Side-chain substitutions in a minibinder against the bacterial arginine repressor

This site on the bacterial arginine repressor posed a problem of mixed chemistry: a binder had to fit helical surfaces rich in alanine, leucine and methionine while accommodating glutamines, charged side chains and loop backbone. All structures and outcomes described here were predicted by computation, and none was measured.

The target sequence was: MADLDDTRARRALIVELVRTRHIATQGDLRDLLRARGHDVTQATLSRDLAKLGARRVALPGGGTAYEVDGFTARTGEPAQLAAMAPLVLGIREGAAIVVIHTRPGAAQAVAALLDQVRLDSIIGSIAGDDTIFVVPERRVTPLALTRTLRRLLRLESA

The starting minibinder, of 94 residues, was: SFLKDMSREEVKIFAKAYINYIADEILDIRLQTEDDEVKEMADELFKIISKLSELVDKLDDENEEEIEELKEKIQERYEELRAAFREAKARLNQ

Structure prediction before any mutation:
């Protein structure tokens, strides 16, 4: 009886964590569960993930995350990307792509958050240390994408 | 040192996004490489990730006076992780 209630609470927490955090590995999930009072073996965690139908999925722009019910992180909202405005030095369109310049070392994190927004106007992106190349969808001009990105990062002059 | 100019919530969002990106890259490298030194470097990177993640989690629980010290520790672990990751990638390309 107590074990069943603990198992239900643990599985509910797994769903919450998968939906609110980018979790790429079972080790990361175990660490988050331990921090919340659920110290479980990897075998127990694997059974929980199987029971929940959780699977590792590929994300736009690379990387993986666990998914439950078709959701990975619920934090793909534009607000998290907008919080990175202090790290963005500029956004400029080229002939075919848009270039985002960031503070040194910040490009990968900014690009990861941009990917979580899941903009249909972007085919893909590549991030270096301080630079992100963003490729617009075929029917989207680089200028139009630049305007969208400035709005999302709250860099527009009104 | 740019983290000191960011709010607690901004640092948390940045650090979590960076950790997730690096963890993904390190896992792929660890599983696909045949170079034992690169595997060892990847294992060390996971240790740095664990330390950084612990510090980031503390951002929710610390009072205002402790937050600036915590940001400094986070900045240090972030730079350590960044440098170690670049080293591992450079070794992989040899």
């Amino acid at each position: 009886m107590a074990d069943l209630d603990d198992t239900r609470a643990r599985r509910a927490l797994i769903v919450e964590l998968v939906r609110t955090r980018h979790i790429a590995t079972q080790g990361d999930l175990r660490d988050l569960l331990r921090a919340r009072g659920h110290d479980v073996t990897q075998a127990t965690l694997s059974r929980d993930l199987a029971k929940l139908g959780a699977r590792r999925v590929a994300l736009p722009g690379g990387g993986t995350a666990y998914e439950v019910d078709g959701f990975t992180a619920r934090t793909g909202e534009p607000a998290q990307l907008a919080a990175m405005a202090p790290l963005v030095l500029g956004i400029r369109e080229g002939a075919a792509i848009v270039v985002i310049h960031t503070r040194p070392g910040a490009a990968q994190a900014v690009a990861a958050l941009l990917d979580q927004v899941r903009l249909d106007s972007i085919i893909g992106s590549i991030a270096g240390d301080d630079t992100i190349f963003v490729v617009p969808e075929r029917r989207v001009t680089p200028l139009a994408l630049t305007r969208t990105l400035r709005r999302l990062l709250r860099l527009e002059s009104a | 040192s740019f983290l000191k100019d960011m709010s607690r919530e901004e640092v948390k969002i940045f650090a979590k996004a960076y950790i997730n990106y690096i963890a993904d890259e390190i896992l792929d490298i660890r599983l696909q490489t045949e170079d034992d030194e690169v595997k060892e470097m990847a294992d060390e990177l996971f240790k740095i990730i664990s330390k950084l993640s612990e510090l980031v989690d503390k951002l929710d629980d610390e009072n205002e006076e402790e937050i600036e010290e915590l940001k400094e520790k986070i900045q240090e672990r972030y730079e350590e992780l960044r440098a170690a990751f670049r080293e591992a990638k450079a070794r992989l390309n040899q």

In the starting model, binder loop residues F2 and M6 lay against target L87. The binder's first helix presented E10, I13, F14, A17, Y18 and Y21 to the target helices, and its third helix brought Y78 and R82 to target G105. Each variant was made from the template, the best design so far, which changed only when a variant surpassed it.

Introduced together into the binder, F2M, F14S and Y18Q gave a predicted affinity that was severely compromised. F2 had touched target L87 and R103, F14 had nestled among target M84, L87, A106 and A109, and Y18 had met target A109. The variant could not be placed reliably. Removing three aromatic rings probably cost nonpolar contact, but no single substitution could be blamed.

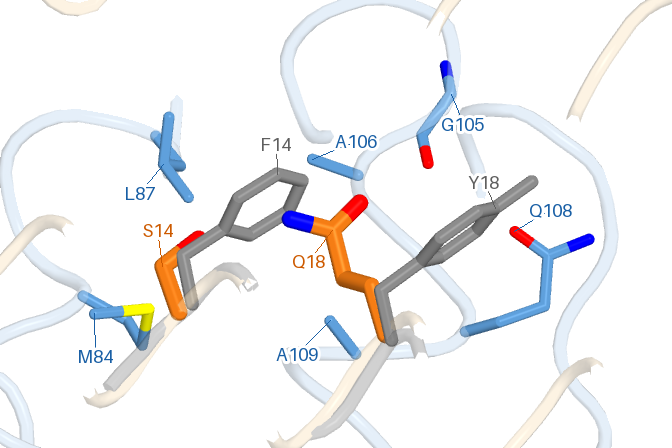
F14S and Y18Q, overlaid on the template's pose near target M84, L87, A106 and A109, with old side chains gray, new ones orange and target residues blue. Here and below, any dashes link polar atoms that lie close in one sampled model; the discussion ignores those that don't recur across predictions.

Modelled binding after E10V, I13V and F14Y deteriorated sharply. In the template, E10 had rested on target A83, and I13 on target Q80, M84 and L113. Valine has a short reach and is a modest helix former, while tyrosine adds a hydroxyl to a ring in nonpolar surroundings. Without a dependable pose, these possible costs remained unresolved.

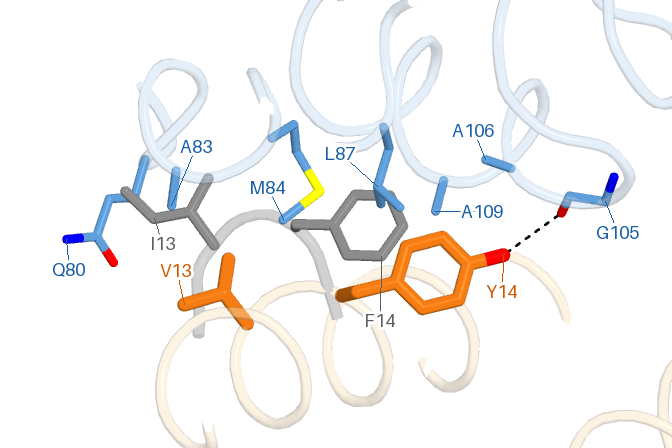
F14Y and I13V with target Q80, A83, M84, L87 and A109.

When Y18M was made alone, the binder was predicted to bind far worse. The tyrosine had lain against target A109, and no convincing arrangement emerged with methionine. Hydrophobicity alone therefore seemed insufficient here; a flat, rigid ring may have covered the small alanine better than a flexible chain could.

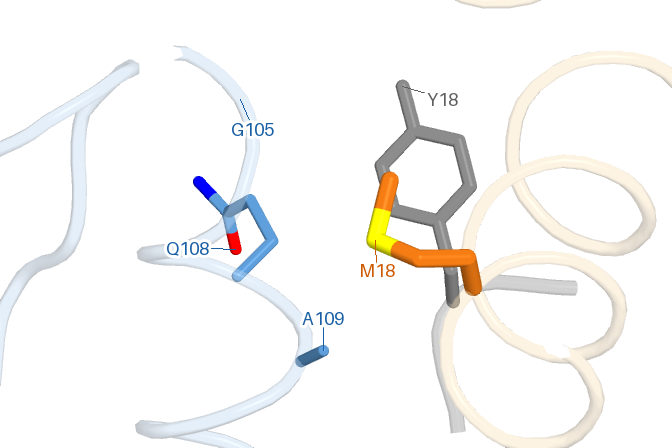
Y18M with target G105, Q108 and A109.

With D24E, L27Y and R82N in place, the binder appeared in the calculations to underperform the template. D24 and L27, on the first helix, had made no persistent target contact, whereas R82 had touched target G105 and formed a salt bridge with target D129. Loss of that charge pair was a plausible cause, although it was not isolated and the new pose was uncertain.

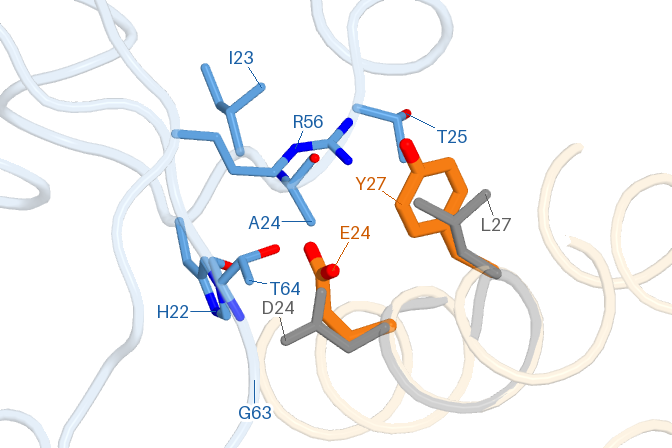
D24E and L27Y, overlaid on the template's pose, with target H22, I23, A24, T25 and R56.

The combination of E10L, A17I and R82K greatly reduced the computed affinity. A17 had sat against target A109 and L113, where a branched isoleucine might not have fitted. Leucine also removed the charge beside target A83, and lysine offered target D129 a shorter cationic partner. No trustworthy pose was available to distinguish these effects.

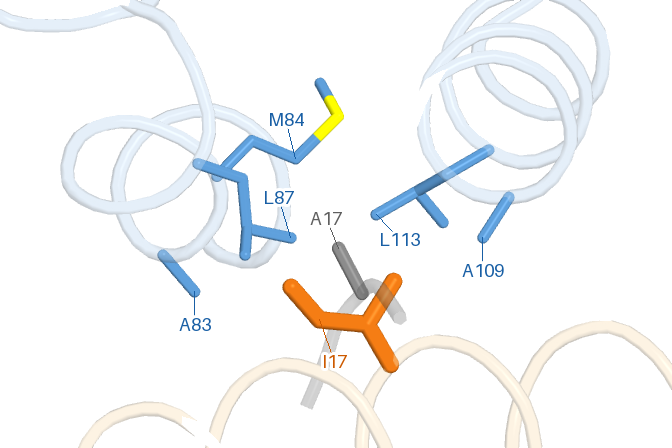
A17I with target A83, M84, L87, A109 and L113.

Predicted binding after L27V remained comparable. Neither leucine nor valine made lasting contact with the target, which was consistent with the neutral result, although the pose shifted. The starting design remained the template.

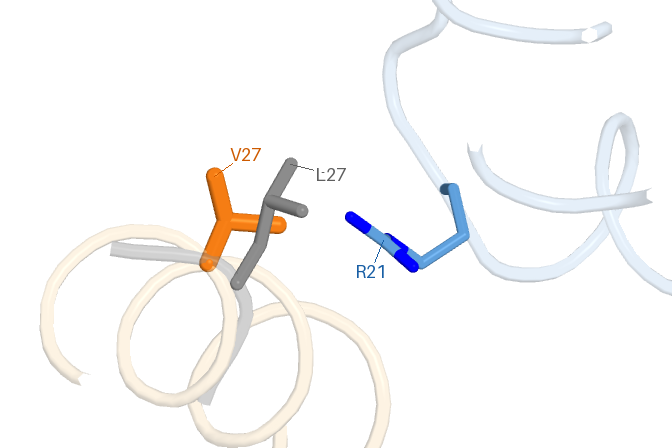
L27V with target R21, the earlier binder overlaid on the new pose.

When F2M and E10Q were made, the binder was expected to bind better. M2 retained the contacts with target L87 and R103. Q10 still lay on target A83, but now also hydrogen-bonded to its backbone and reached target P86. An amide can donate a hydrogen bond where a carboxylate cannot, which may have helped, though the pair was not separated. As the pose shifted, binder M6 gained target P86 and binder I13 lost target L113. Both substitutions were carried forward.

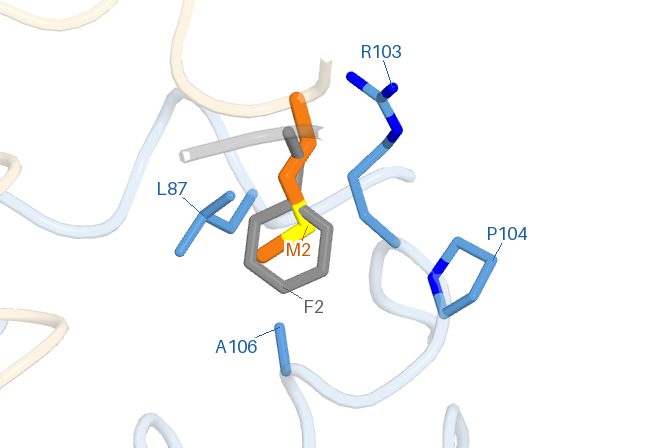
F2M with target L87, R103, P104 and A106.

With Y21R in place, the binder was predicted to outbind the template. Tyrosine had touched only target Q108. Arginine kept that contact, added a hydrogen bond to it, extended across target A111 and A112, and formed a salt bridge with target D115. Its long aliphatic stem and charged tip apparently suited an alanine surface ending in an acid. Elsewhere, binder I13 regained target L113, and binder M6 exchanged target P86 for M84. This variant became the template.

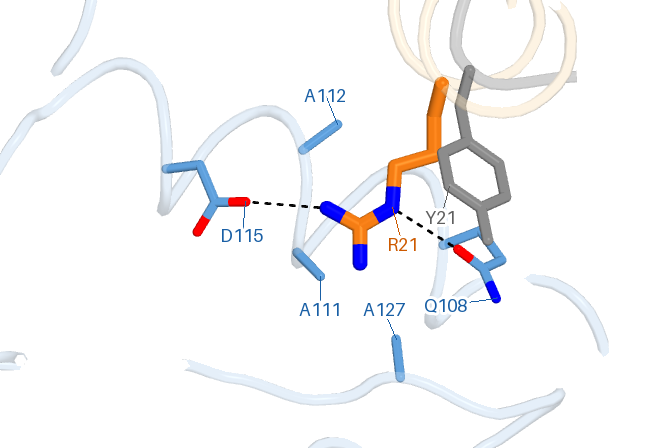
Y21R with target Q108, A111, A112, D115 and A127.

Introduced alone, F14Q gave a modelled affinity that was much lower. Phenylalanine had occupied the patch formed by target M84, L87, A106 and A109, and the glutamine variant found no well-defined pose. Those nonpolar side chains presumably offered an amide little compensation for leaving water.

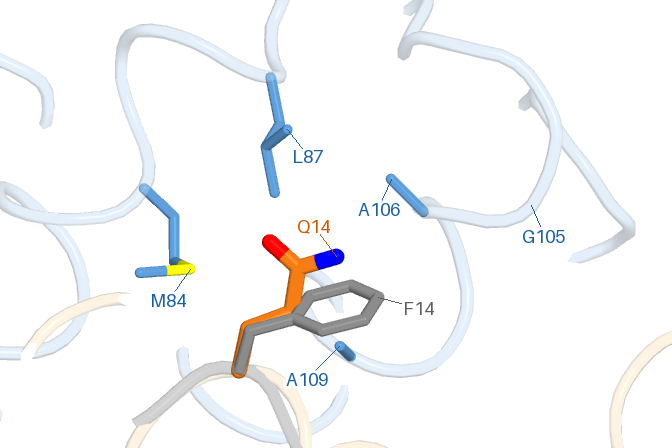
F14Q, overlaid on the template's pose, with target M84, L87, A106 and A109.

Computed binding after R82E deteriorated markedly. Arginine had rested against target P104 and G105 while pairing with target D129. Glutamate instead put a negative charge near that aspartate, and the pose moved. Exchanging attraction for repulsion was the likely explanation.

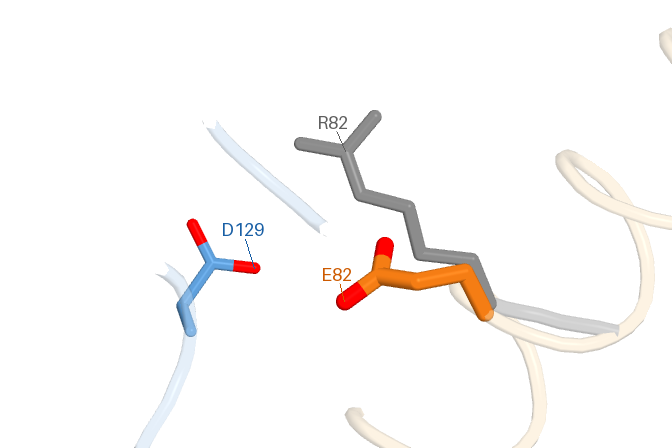
R82E with target D129, the earlier binder overlaid on the new pose.

When M2I was made, the binder was predicted to bind the target better. Isoleucine preserved this loop position's contacts with target L87 and R103 and added target A106. Its compact, branched shape may have fitted the edge of the hydrophobic patch more closely, although the pose also shifted and binder M6 lost target M84. The substitution was retained.

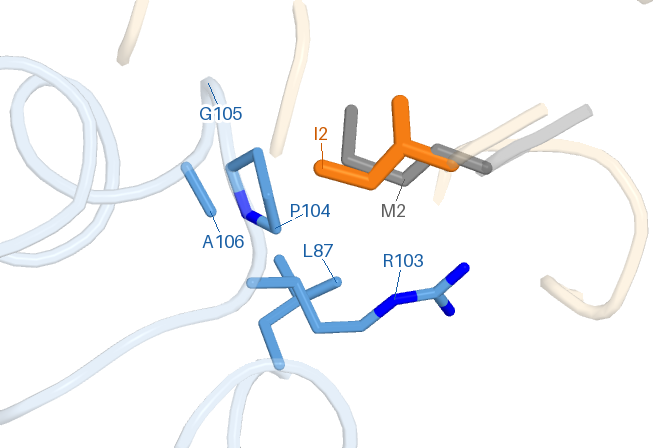
M2I with target L87, R103 and A106, the earlier binder overlaid on the new pose.

With R82Y in place, the modelled binder fell far short of the template. Tyrosine still touched target G105, and it contacted and hydrogen-bonded to target D129, but the salt bridge was gone. In the altered pose, binder Y78 also ceased to pack against target G105. A neutral hydrogen bond thus seemed a poor replacement for the charge pair.

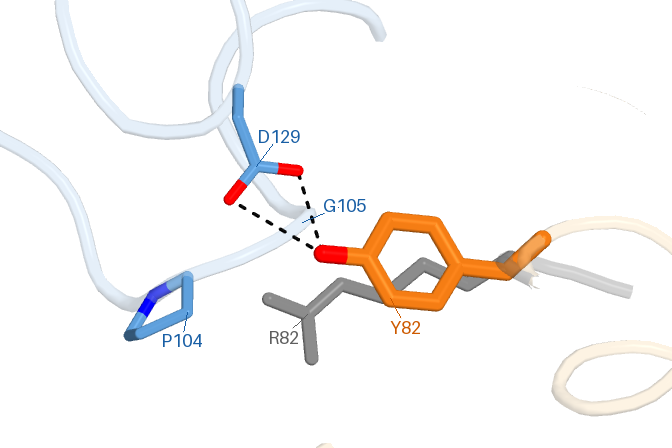
R82Y with target P104, G105 and D129.

Together, I13L and Y18D severely weakened the expected affinity. I13 had contacted target Q80, M84 and L113, and Y18 had covered target Q108 and A109; the new contacts could not be assigned reliably. Replacing the ring with a short acid was a reasonable suspect, given Y18M, but the changed branching at position 13 could also have contributed.

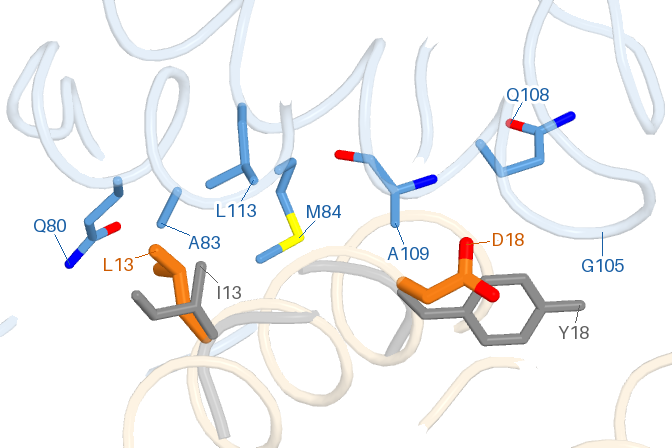
I13L and Y18D, overlaid on the template's pose, with target Q80, M84, Q108, A109 and L113.

Predicted binding after F14Y alone deteriorated greatly. The ring kept its contacts with target M84, L87, A106 and A109, and the residue even gained a hydrogen bond to the backbone of target G105. However, the binder shifted, and its Y78 lost its packing against that glycine. Burying and accommodating the hydroxyl probably cost more than the new bond returned.

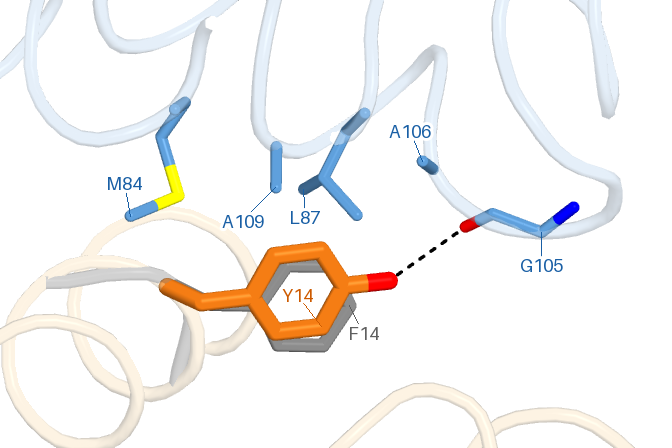
F14Y with target M84, L87, G105, A106 and A109, the earlier binder overlaid on the new pose.

When I2M, M6L and Y78H were made, the binder was computed to bind better. M2 held the same contacts as isoleucine, including target A106. L6 kept target L87 and added target P86, while H78 preserved both the packing and the backbone hydrogen bond of tyrosine at target G105. The pose shifted, and binder Q10 lost a contact with target M84. Broader nonpolar contact by leucine may have helped, but no substitution could be credited individually, and the result did not show methionine to be superior at position 2. All three were kept.

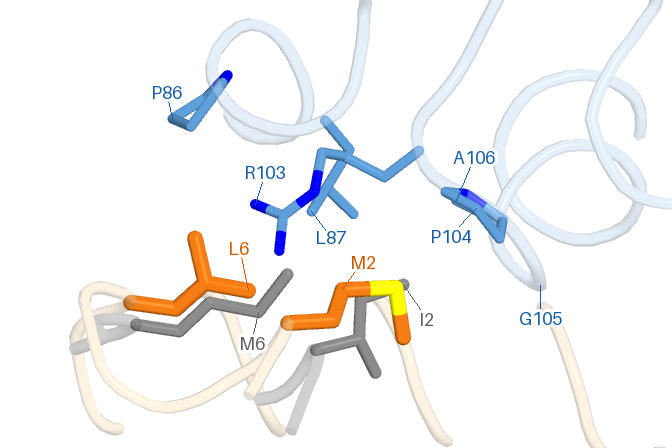
I2M and M6L with target P86, L87, R103 and A106.

This variant was the best design overall. It differed from the start by F2M, M6L, E10Q, Y21R and Y78H, and was predicted to bind far better. Its confidently modelled interface also included binder I22 against target Q108 and a salt bridge from binder R86 to target D129.

Its sequence was: SMLKDLSREQVKIFAKAYINRIADEILDIRLQTEDDEVKEMADELFKIISKLSELVDKLDDENEEEIEELKEKIQERHEELRAAFREAKARLNQ

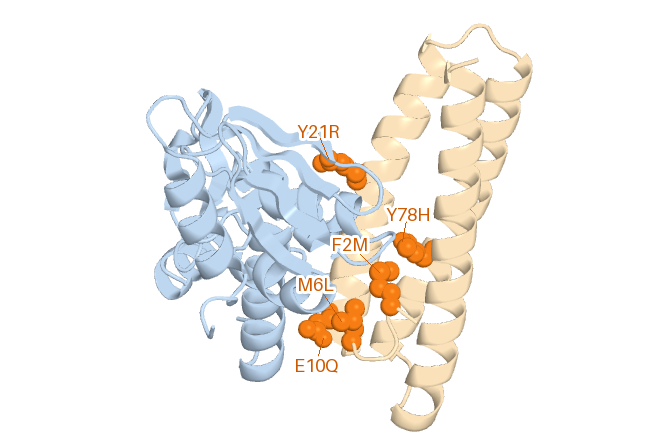
The final complex, with the target pale blue, the binder pale orange and side chains that differ from the start as orange spheres.

Overall, the predictions favored a nonpolar center flanked by positive charges. At the center, they favored phenylalanine at binder position 14 against target M84, L87, A106 and A109, and tyrosine at 18 over target Q108 and A109. Binder I13 and A17 completed this surface, although neither was varied alone. On the flanks, arginine was preferred at binder position 21 for target D115 and at 82 for target D129. The best model also placed nonaromatic hydrophobic side chains at binder positions 2 and 6 beside target L87, and hydrogen-bonding groups at 10 and 78 against the backbone of target A83 and G105, respectively. The predictions argued against polarity at position 14, even a single hydroxyl, against losing the ring at 18, and against a neutral or acidic residue at 82.